The binder covers a mostly helical surface of a DUF4760 domain-containing protein from Acinetobacter, where a patch of nonpolar side chains is bordered by polar loops, a lysine and a group of glutamates. The binder is an 89-residue minibinder that lays its first helix across this patch, with its second helix alongside. All structures and binding effects described here are computed predictions, not measurements.

Target sequence: MDISNWDWGATATLIAAGVAWLISKEWKTQKSSEVIANEAQSLLMLINDYDSQCLEVHSAIMNQRRAIVELENLKNIALKIRSKAQFFYELTFNKHDELLELKDEITRVYKTLEKFEGAEFKNIILDNNFPYLVEVMREVIKESKYLLMAYFKHQK

Starting binder, the first baseline: RREKLEKRRAAAAVYQATVLLLALIDHIDDNHDHHHHHHRHHHYDDDDDVVLDDDEIERIVDKAAALAAASGSGEARRLLRRVLRLLAQ

Predicted starting complex, target first:
């Protein structure tokens, strides 16, 4: 084998093409990871909004108000979380049952809030599903936060 | 899984007991305030939506007591005791 006739121009071209292909592949992988991290951040912000709105509901009740506006706002946030949780579950290839649990539990919250529209407040607070909106859902949300923080934080 | 469900039920029990007991306190305050409500223009918030007859009061007390007992919460039990004392007046 005579390597002295080796075409260094063709070799450099193949190396440059290989390096360009590796750079393009790494850039595409980085872009996909960034999209996932951004969606995790968006869902984290909605979860924080839900938690803050729960405090507004609690504050209204503590001030002897019927929390009607506060419950309606909570319903709207729950609808957004349901959509984002389902989307992120699919975006992460259905790997995380925590997201499916979040979606299922927030759907239960949304259905409960629909039932409360037009109801007398005394019947709302007697409903066994009422405390689920604030206390039980906060525990479910904590579990999802750990997962979302992992995706938000870029692995290096 | 069963451990997560028990934790969720305990948290729900504490919260619901607290809300029910606060509603009873609000009802007691309305009864002491007669019909003279210091009206300005907040009549929607001060309407007697929480008009409770004796059967409804008993039902709320029984449920709040059961929830406080199930929760194991000292704060819920102290609030229940306060409400029972006020109702006995």
């Amino acid at each position: 084998m005579d390597i002295s006739n080796w075409d260094w121009g063709a070799t450099a071209t193949l190396i440059a093409a290989g390096v360009a292909w590796l750079i393009s592949k790494e850039w595409k992988t980085q872009k996909s990871s960034e999209v996932i991290a951004n969606e995790a951040q968006s869902l984290l912000m909605l979860i924080n909004d839900y938690d803050s709105q729960c405090l507004e509901v609690h504050s209204a009740i503590m001030n002897q108000r019927r929390a009607i506006v506060e419950l309606e706002n909570l319903k709207n946030i729950a609808l957004k979380i349901r959509s984002k949780a389902q989307f992120f579950y699919e975006l992460t290839f259905n790997k995380h049952d925590e997201l499916l649990e979040l979606k299922d539990e927030i759907t239960r919250v949304y259905k409960t809030l629909e039932k409360f529209e037009g109801a007398e407040f005394k019947n709302i607070i007697l409903d066994n599903n009422f405390p689920y909106l604030v206390e039980v859902m906060r525990e479910v949300i904590k579990e999802s936060k750990y997962l979302l923080m992992a995706y938000f934080k870029h692995q290096k | 899984r069963r451990e997560k469900l028990e934790k969720r039920r305990a948290a729900a029990a504490v919260y619901q007991a607290t809300v029910l007991l606060l509603a009873l306190i609000d009802h007691i305050d309305d009864n002491h305030d007669h019909h003279h409500h210091h009206h300005r223009h907040h009549h929607y918030d001060d309407d007697d939506d929480v008009v409770l007859d004796d059967d409804e009061i008993e039902r709320i007390v029984d449920k709040a007591a059961a929830l406080a007992a199930a929760s194991g919460s000292g704060e819920a039990r102290r609030l229940l005791r306060r409400v029972l004392r006020l109702l006995a007046q």

What happens with E56D, in the binder's second helix?

Predicted binding is much stronger, and this variant becomes the baseline. Aspartate keeps the salt bridge to target K122 and also packs against it, suggesting that the shorter acid fits this lysine better. Elsewhere, binder K4 gains a salt bridge to target E101, while binder R8 loses contact with target V136.

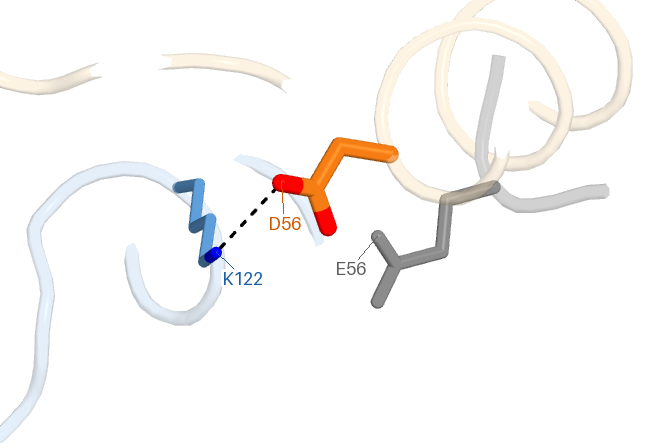
E56D beside target K122, with the old side chain gray, the new one orange and the target blue. Here and below, any dashes link polar atoms that lie close in one sampled model; some don't hold up in repeat predictions, and the text doesn't count them.

How does the loop mutation D48F fare?

It is predicted to bind more tightly and is carried forward. The aspartate only grazes target Q64, R65 and R66, whereas phenylalanine rests against these and F121, and its backbone hydrogen-bonds to that of Q64. Burying the ring probably helps. Binder D46 also gains a salt bridge to target R65, though the bridges to target E101 are lost.

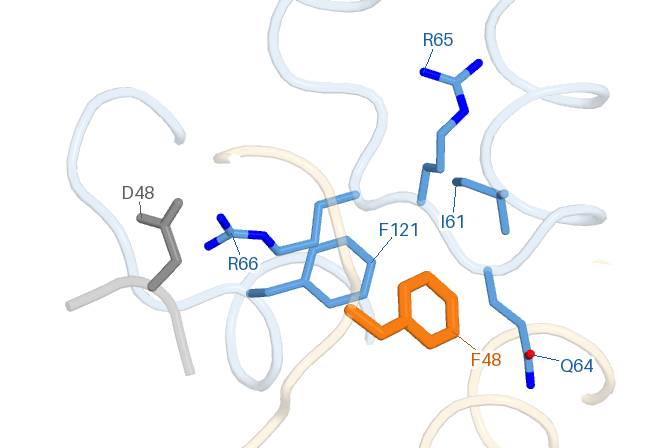
D48F with target I61, Q64, R65, R66 and F121.

Does R1H, at the binder's N-terminus, make a difference?

Predicted binding is about the same, so the baseline stands. Arginine lies against target E143 and histidine finds no lasting partner, which suggests that this terminal contact contributes little.

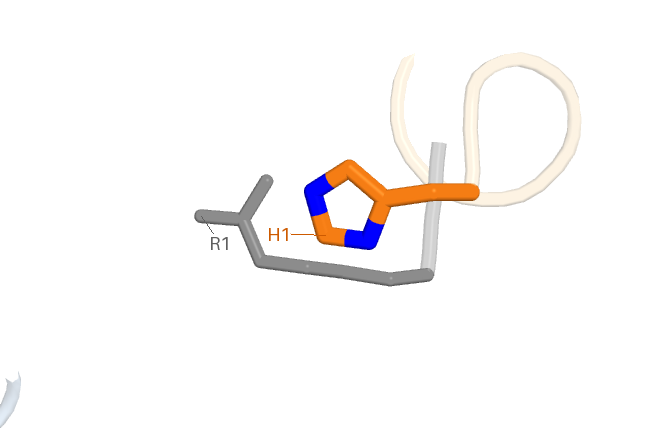
R1H, with no target residue near enough to show.

What does Y15I do in the first helix?

Predicted binding is much weaker, and tyrosine stays. Its ring sits against target H58, M62, F130 and V134, but with isoleucine the binder cannot be placed reliably. A shorter, branched side chain probably cannot span this site, even though it is nonpolar.

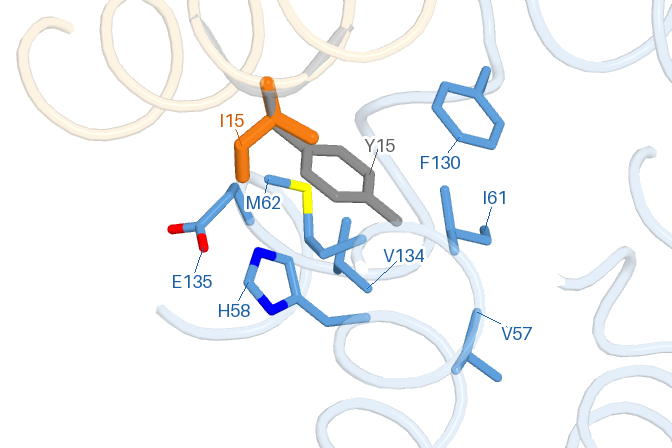
Y15I among target residues including H58, M62, F130 and V134.

What comes of K4R/V50W, in the first helix and a loop?

The variant is predicted to bind more weakly and is dropped. Binder position 4 trades packing against target E139 for a salt bridge to E143. At position 50, valine just brushes target F121 and K122, while tryptophan presses against both and I125. These seemingly useful contacts do not explain the loss, and neither mutation is tested alone.

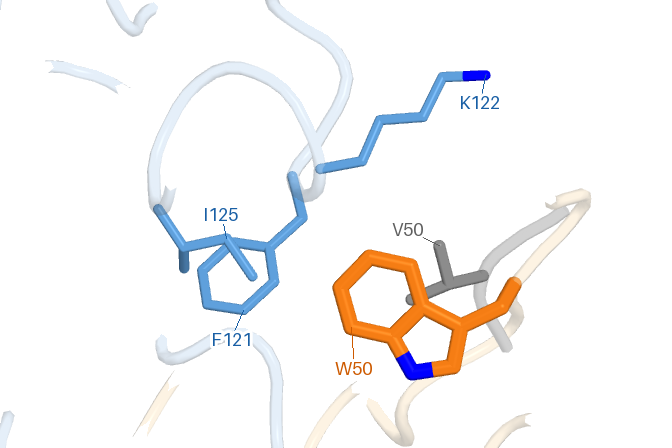
V50W with target F121, K122 and I125.

How does the first helix respond to Y15K?

This variant is predicted to bind much more weakly, so it is set aside. No dependable bound arrangement emerges once the ring against target H58, M62, F130 and V134 is gone. Lysine has length, but it lacks a flat face and would bring a charge into largely nonpolar surroundings.

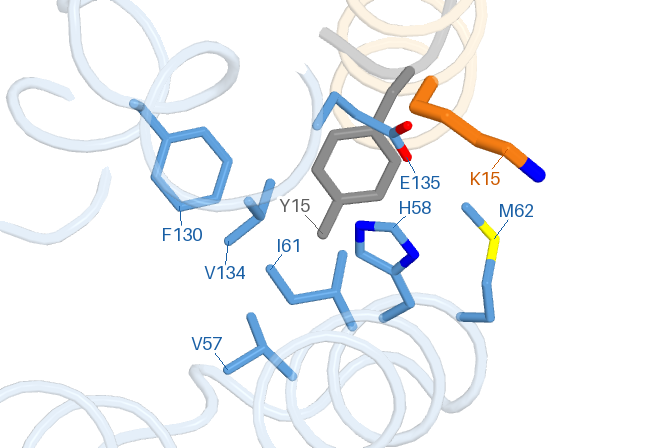
Y15K with nearby target residues including H58, M62, F130 and V134.

What about H35K, in a binder loop?

Predicted binding is essentially unchanged, and the baseline keeps histidine. Neither side chain holds a contact with the target, so the added charge seems to have nothing to act on.

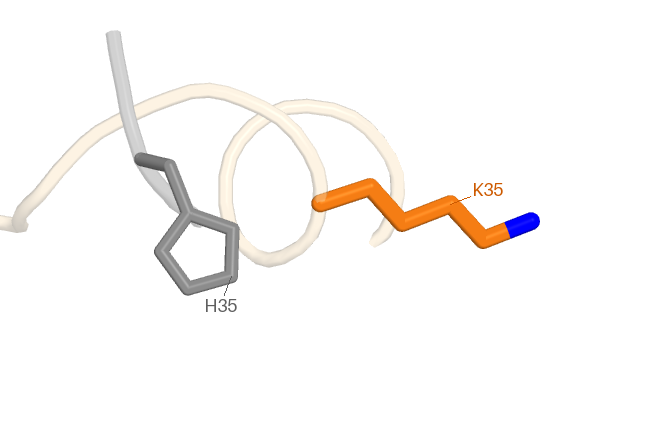
H35K, with no target residue within drawing range.

What follows from A11I/A23I, both in the first helix?

Predicted binding is stronger, and the pair joins the baseline. The alanines scarcely reach target E135 and I125, respectively. Binder I11 now packs against target E135, V136 and E139, and binder I23 against target F121 and I125. Larger nonpolar side chains plausibly fill spare room, though neither can be credited alone.

The binder also shifts. Its K4 and R8 form salt bridges to target E101, and its K7 to E139, while its V19 leaves target I61, I125 and F130.

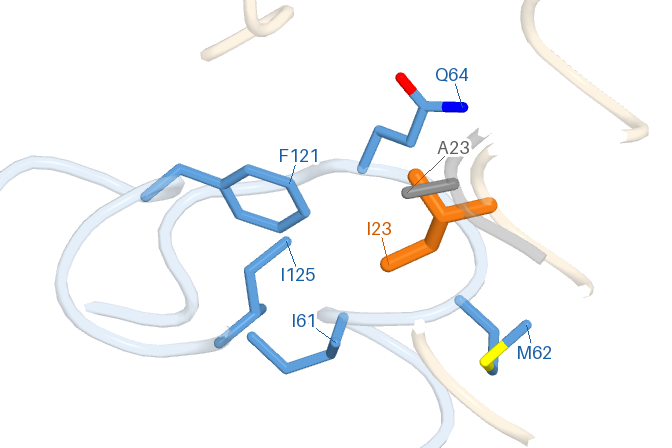
A23I with target I61, M62, Q64, F121 and I125.

What is the effect of H27K, further along that helix?

The variant is predicted to bind about as tightly as the baseline and is not kept. Histidine hardly meets target Q64, whereas lysine packs against it and hydrogen-bonds to it. Binder D26 gains a hydrogen bond to Q64 too, while binder V50 loses target R65. Such polar bonds may do little more than replace bonds to water.

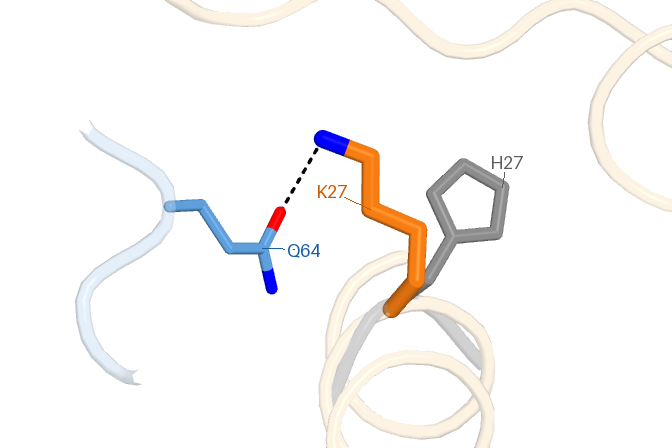
H27K beside target Q64.

And Y15G, in the same helix?

Predicted binding is far weaker, and the mutation is discarded. In the shifted baseline, tyrosine hydrogen-bonds to target H58 and nestles against H58, F130, P131, V134 and E135. With glycine, the binder's placement is uncertain. Glycine may loosen the helix, but the loss of the ring is the simplest explanation shared with isoleucine and lysine.

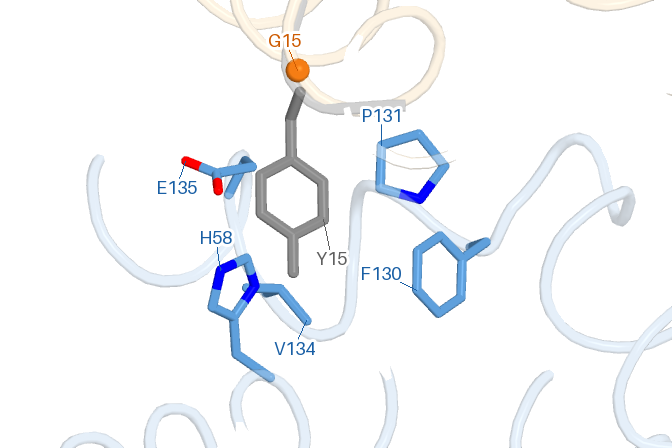
Y15G with target H58, F130, P131, V134 and E135.

How does F48L/D56S, in a loop and the second helix, turn out?

It is predicted to bind far more weakly, and the baseline is retained. There, binder F48 now lies against target I68, and binder D56 packs and pairs with target K122. The variant yields no trustworthy model of the complex. Losing the ring, the charge or both could be responsible.

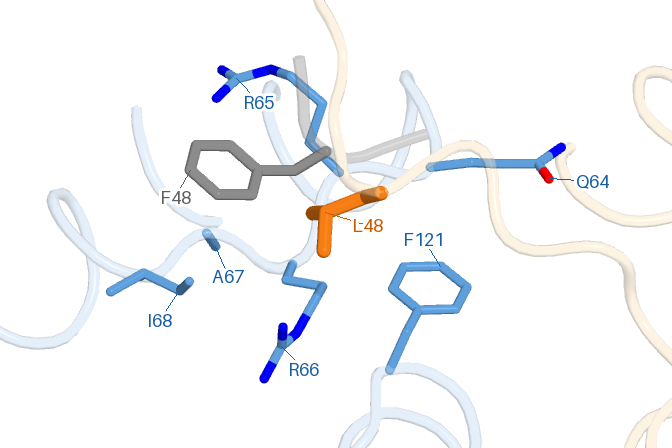
F48L with target Q64, R65, R66, A67, I68 and F121.

Does the loop mutation R40H change anything?

Predicted binding stays level, and arginine remains. Neither residue engages the target steadily, and the loss of contact between binder V50 and target R65 has no evident cost.

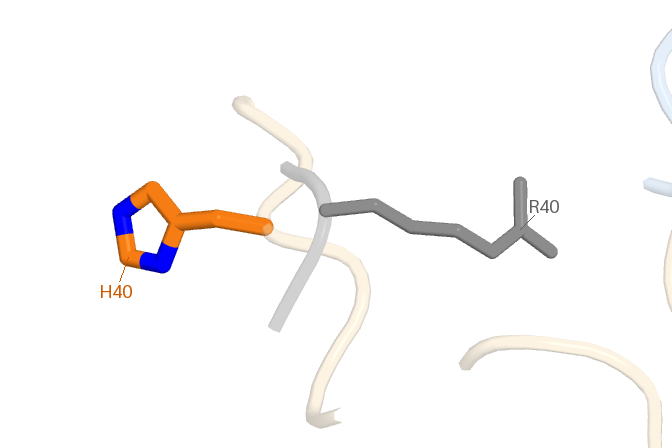
R40H, with no target residue close enough to appear.

What happens with D49E, also in a loop?

There is no clear change in predicted binding, so the baseline holds. Aspartate only skims target Q64 and glutamate makes no persistent contact, so there seems to be little to lose.

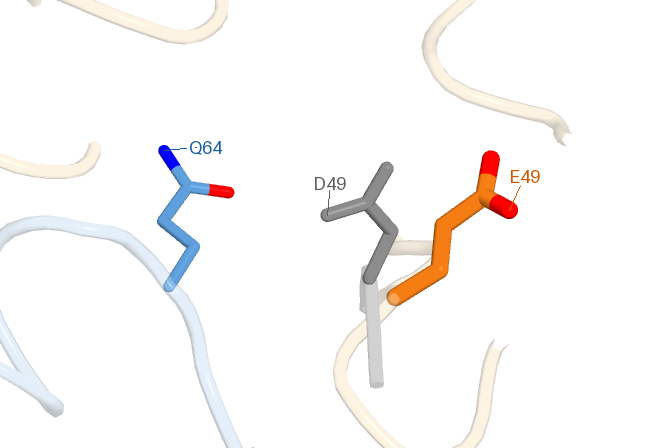
D49E near target Q64.

How does K7R, in the first helix, compare?

It is predicted to bind about equally well and is not adopted. Both side chains form a salt bridge to target E139, so either positive group appears to serve. Binder D26 gains a hydrogen bond to target Q64, again without apparent benefit.

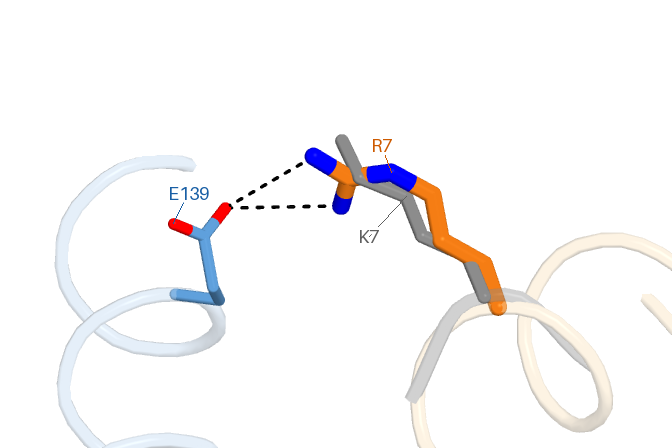
K7R beside target E139.

What about R8K, next door?

Predicted binding is much the same, and arginine stays. Lysine keeps the salt bridges to target E101 and E105 and the packing against V136, but gives up the bridge to E143 and the contact with V140. Binder V50 also loses target R65. A positive charge near these acids may matter more than its exact reach.

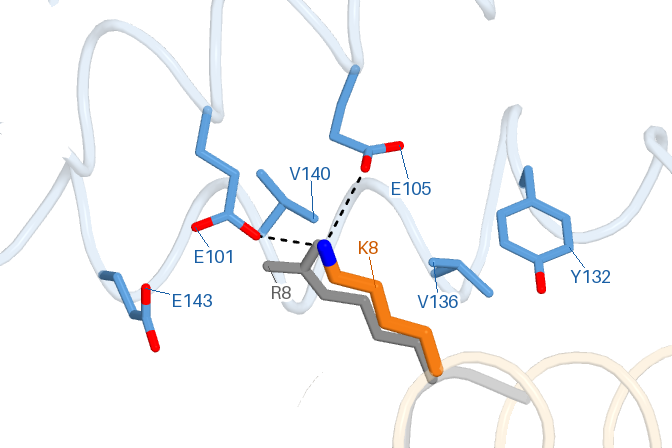
R8K with target E101, E105, Y132, V136, V140 and E143.

What does L22K, in the first helix, bring?

Predicted binding hardly moves, leaving the baseline as it is. Leucine and lysine both lean on target M62, presumably because lysine's hydrocarbon stem can stand in for leucine while its charge stays in water.

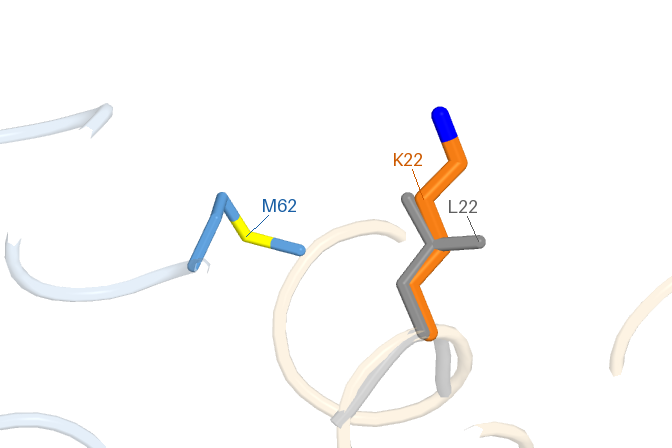
L22K beside target M62.

How does K7R/H39L, in the first helix and a loop, fare?

Predicted binding is weaker, and the pair is dropped. Binder position 7 keeps its salt bridge to target E139, and position 39 has no stable target contact either way. Binder I11, V50 and I60 lose their packing against target V136, R65 and L126, respectively, while binder Q16 and D26 gain hydrogen bonds to the target's L126 backbone and Q64. Since K7R alone is neutral, H39L or the combination is the likely cause, though how it acts is unclear.

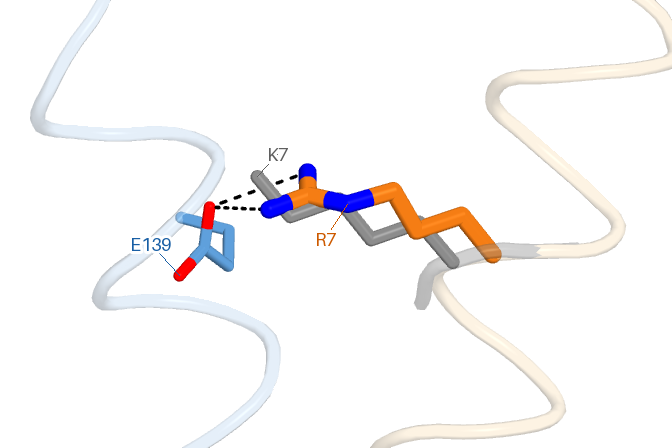
K7R, from the K7R/H39L variant, with target E139.

Which design comes out best overall?

It carries A11I/A23I/D48F/E56D and is predicted to bind much more tightly than the starting binder, with a confidently modelled interface.

Its sequence: RREKLEKRRAIAAVYQATVLLLILIDHIDDNHDHHHHHHRHHHYDDDFDVVLDDDDIERIVDKAAALAAASGSGEARRLLRRVLRLLAQ

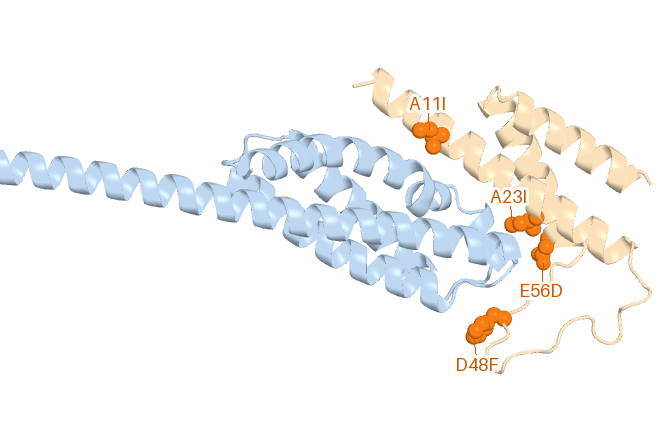
The final complex, with the target pale blue, the binder pale orange and the mutated side chains as orange spheres.

What does this target want from a binder?

The predictions favor tyrosine at binder position 15, against target H58, F130 and V134, although no other aromatic residue is tried there. They also favor isoleucines at 11 and 23, taken together, phenylalanine at 48 near the target's Q64 to I68 stretch, and aspartate over glutamate at 56, facing target K122. Positive side chains at binder 4, 7 and 8 meet the target's glutamates, with lysine and arginine about equal as single mutations at 7 and 8. Binder Q16, L20 and I60 hold the target region around I125 and L126 in the model, but go untested.

The predictions argue most against replacing binder Y15 with a small, branched or charged residue, and against giving up F48 and D56 together. They also disfavor K4R/V50W and K7R/H39L. Extra hydrogen bonds to the target's Q64 from the first helix, and single mutations at loop positions with no target contact, bring no predicted gain.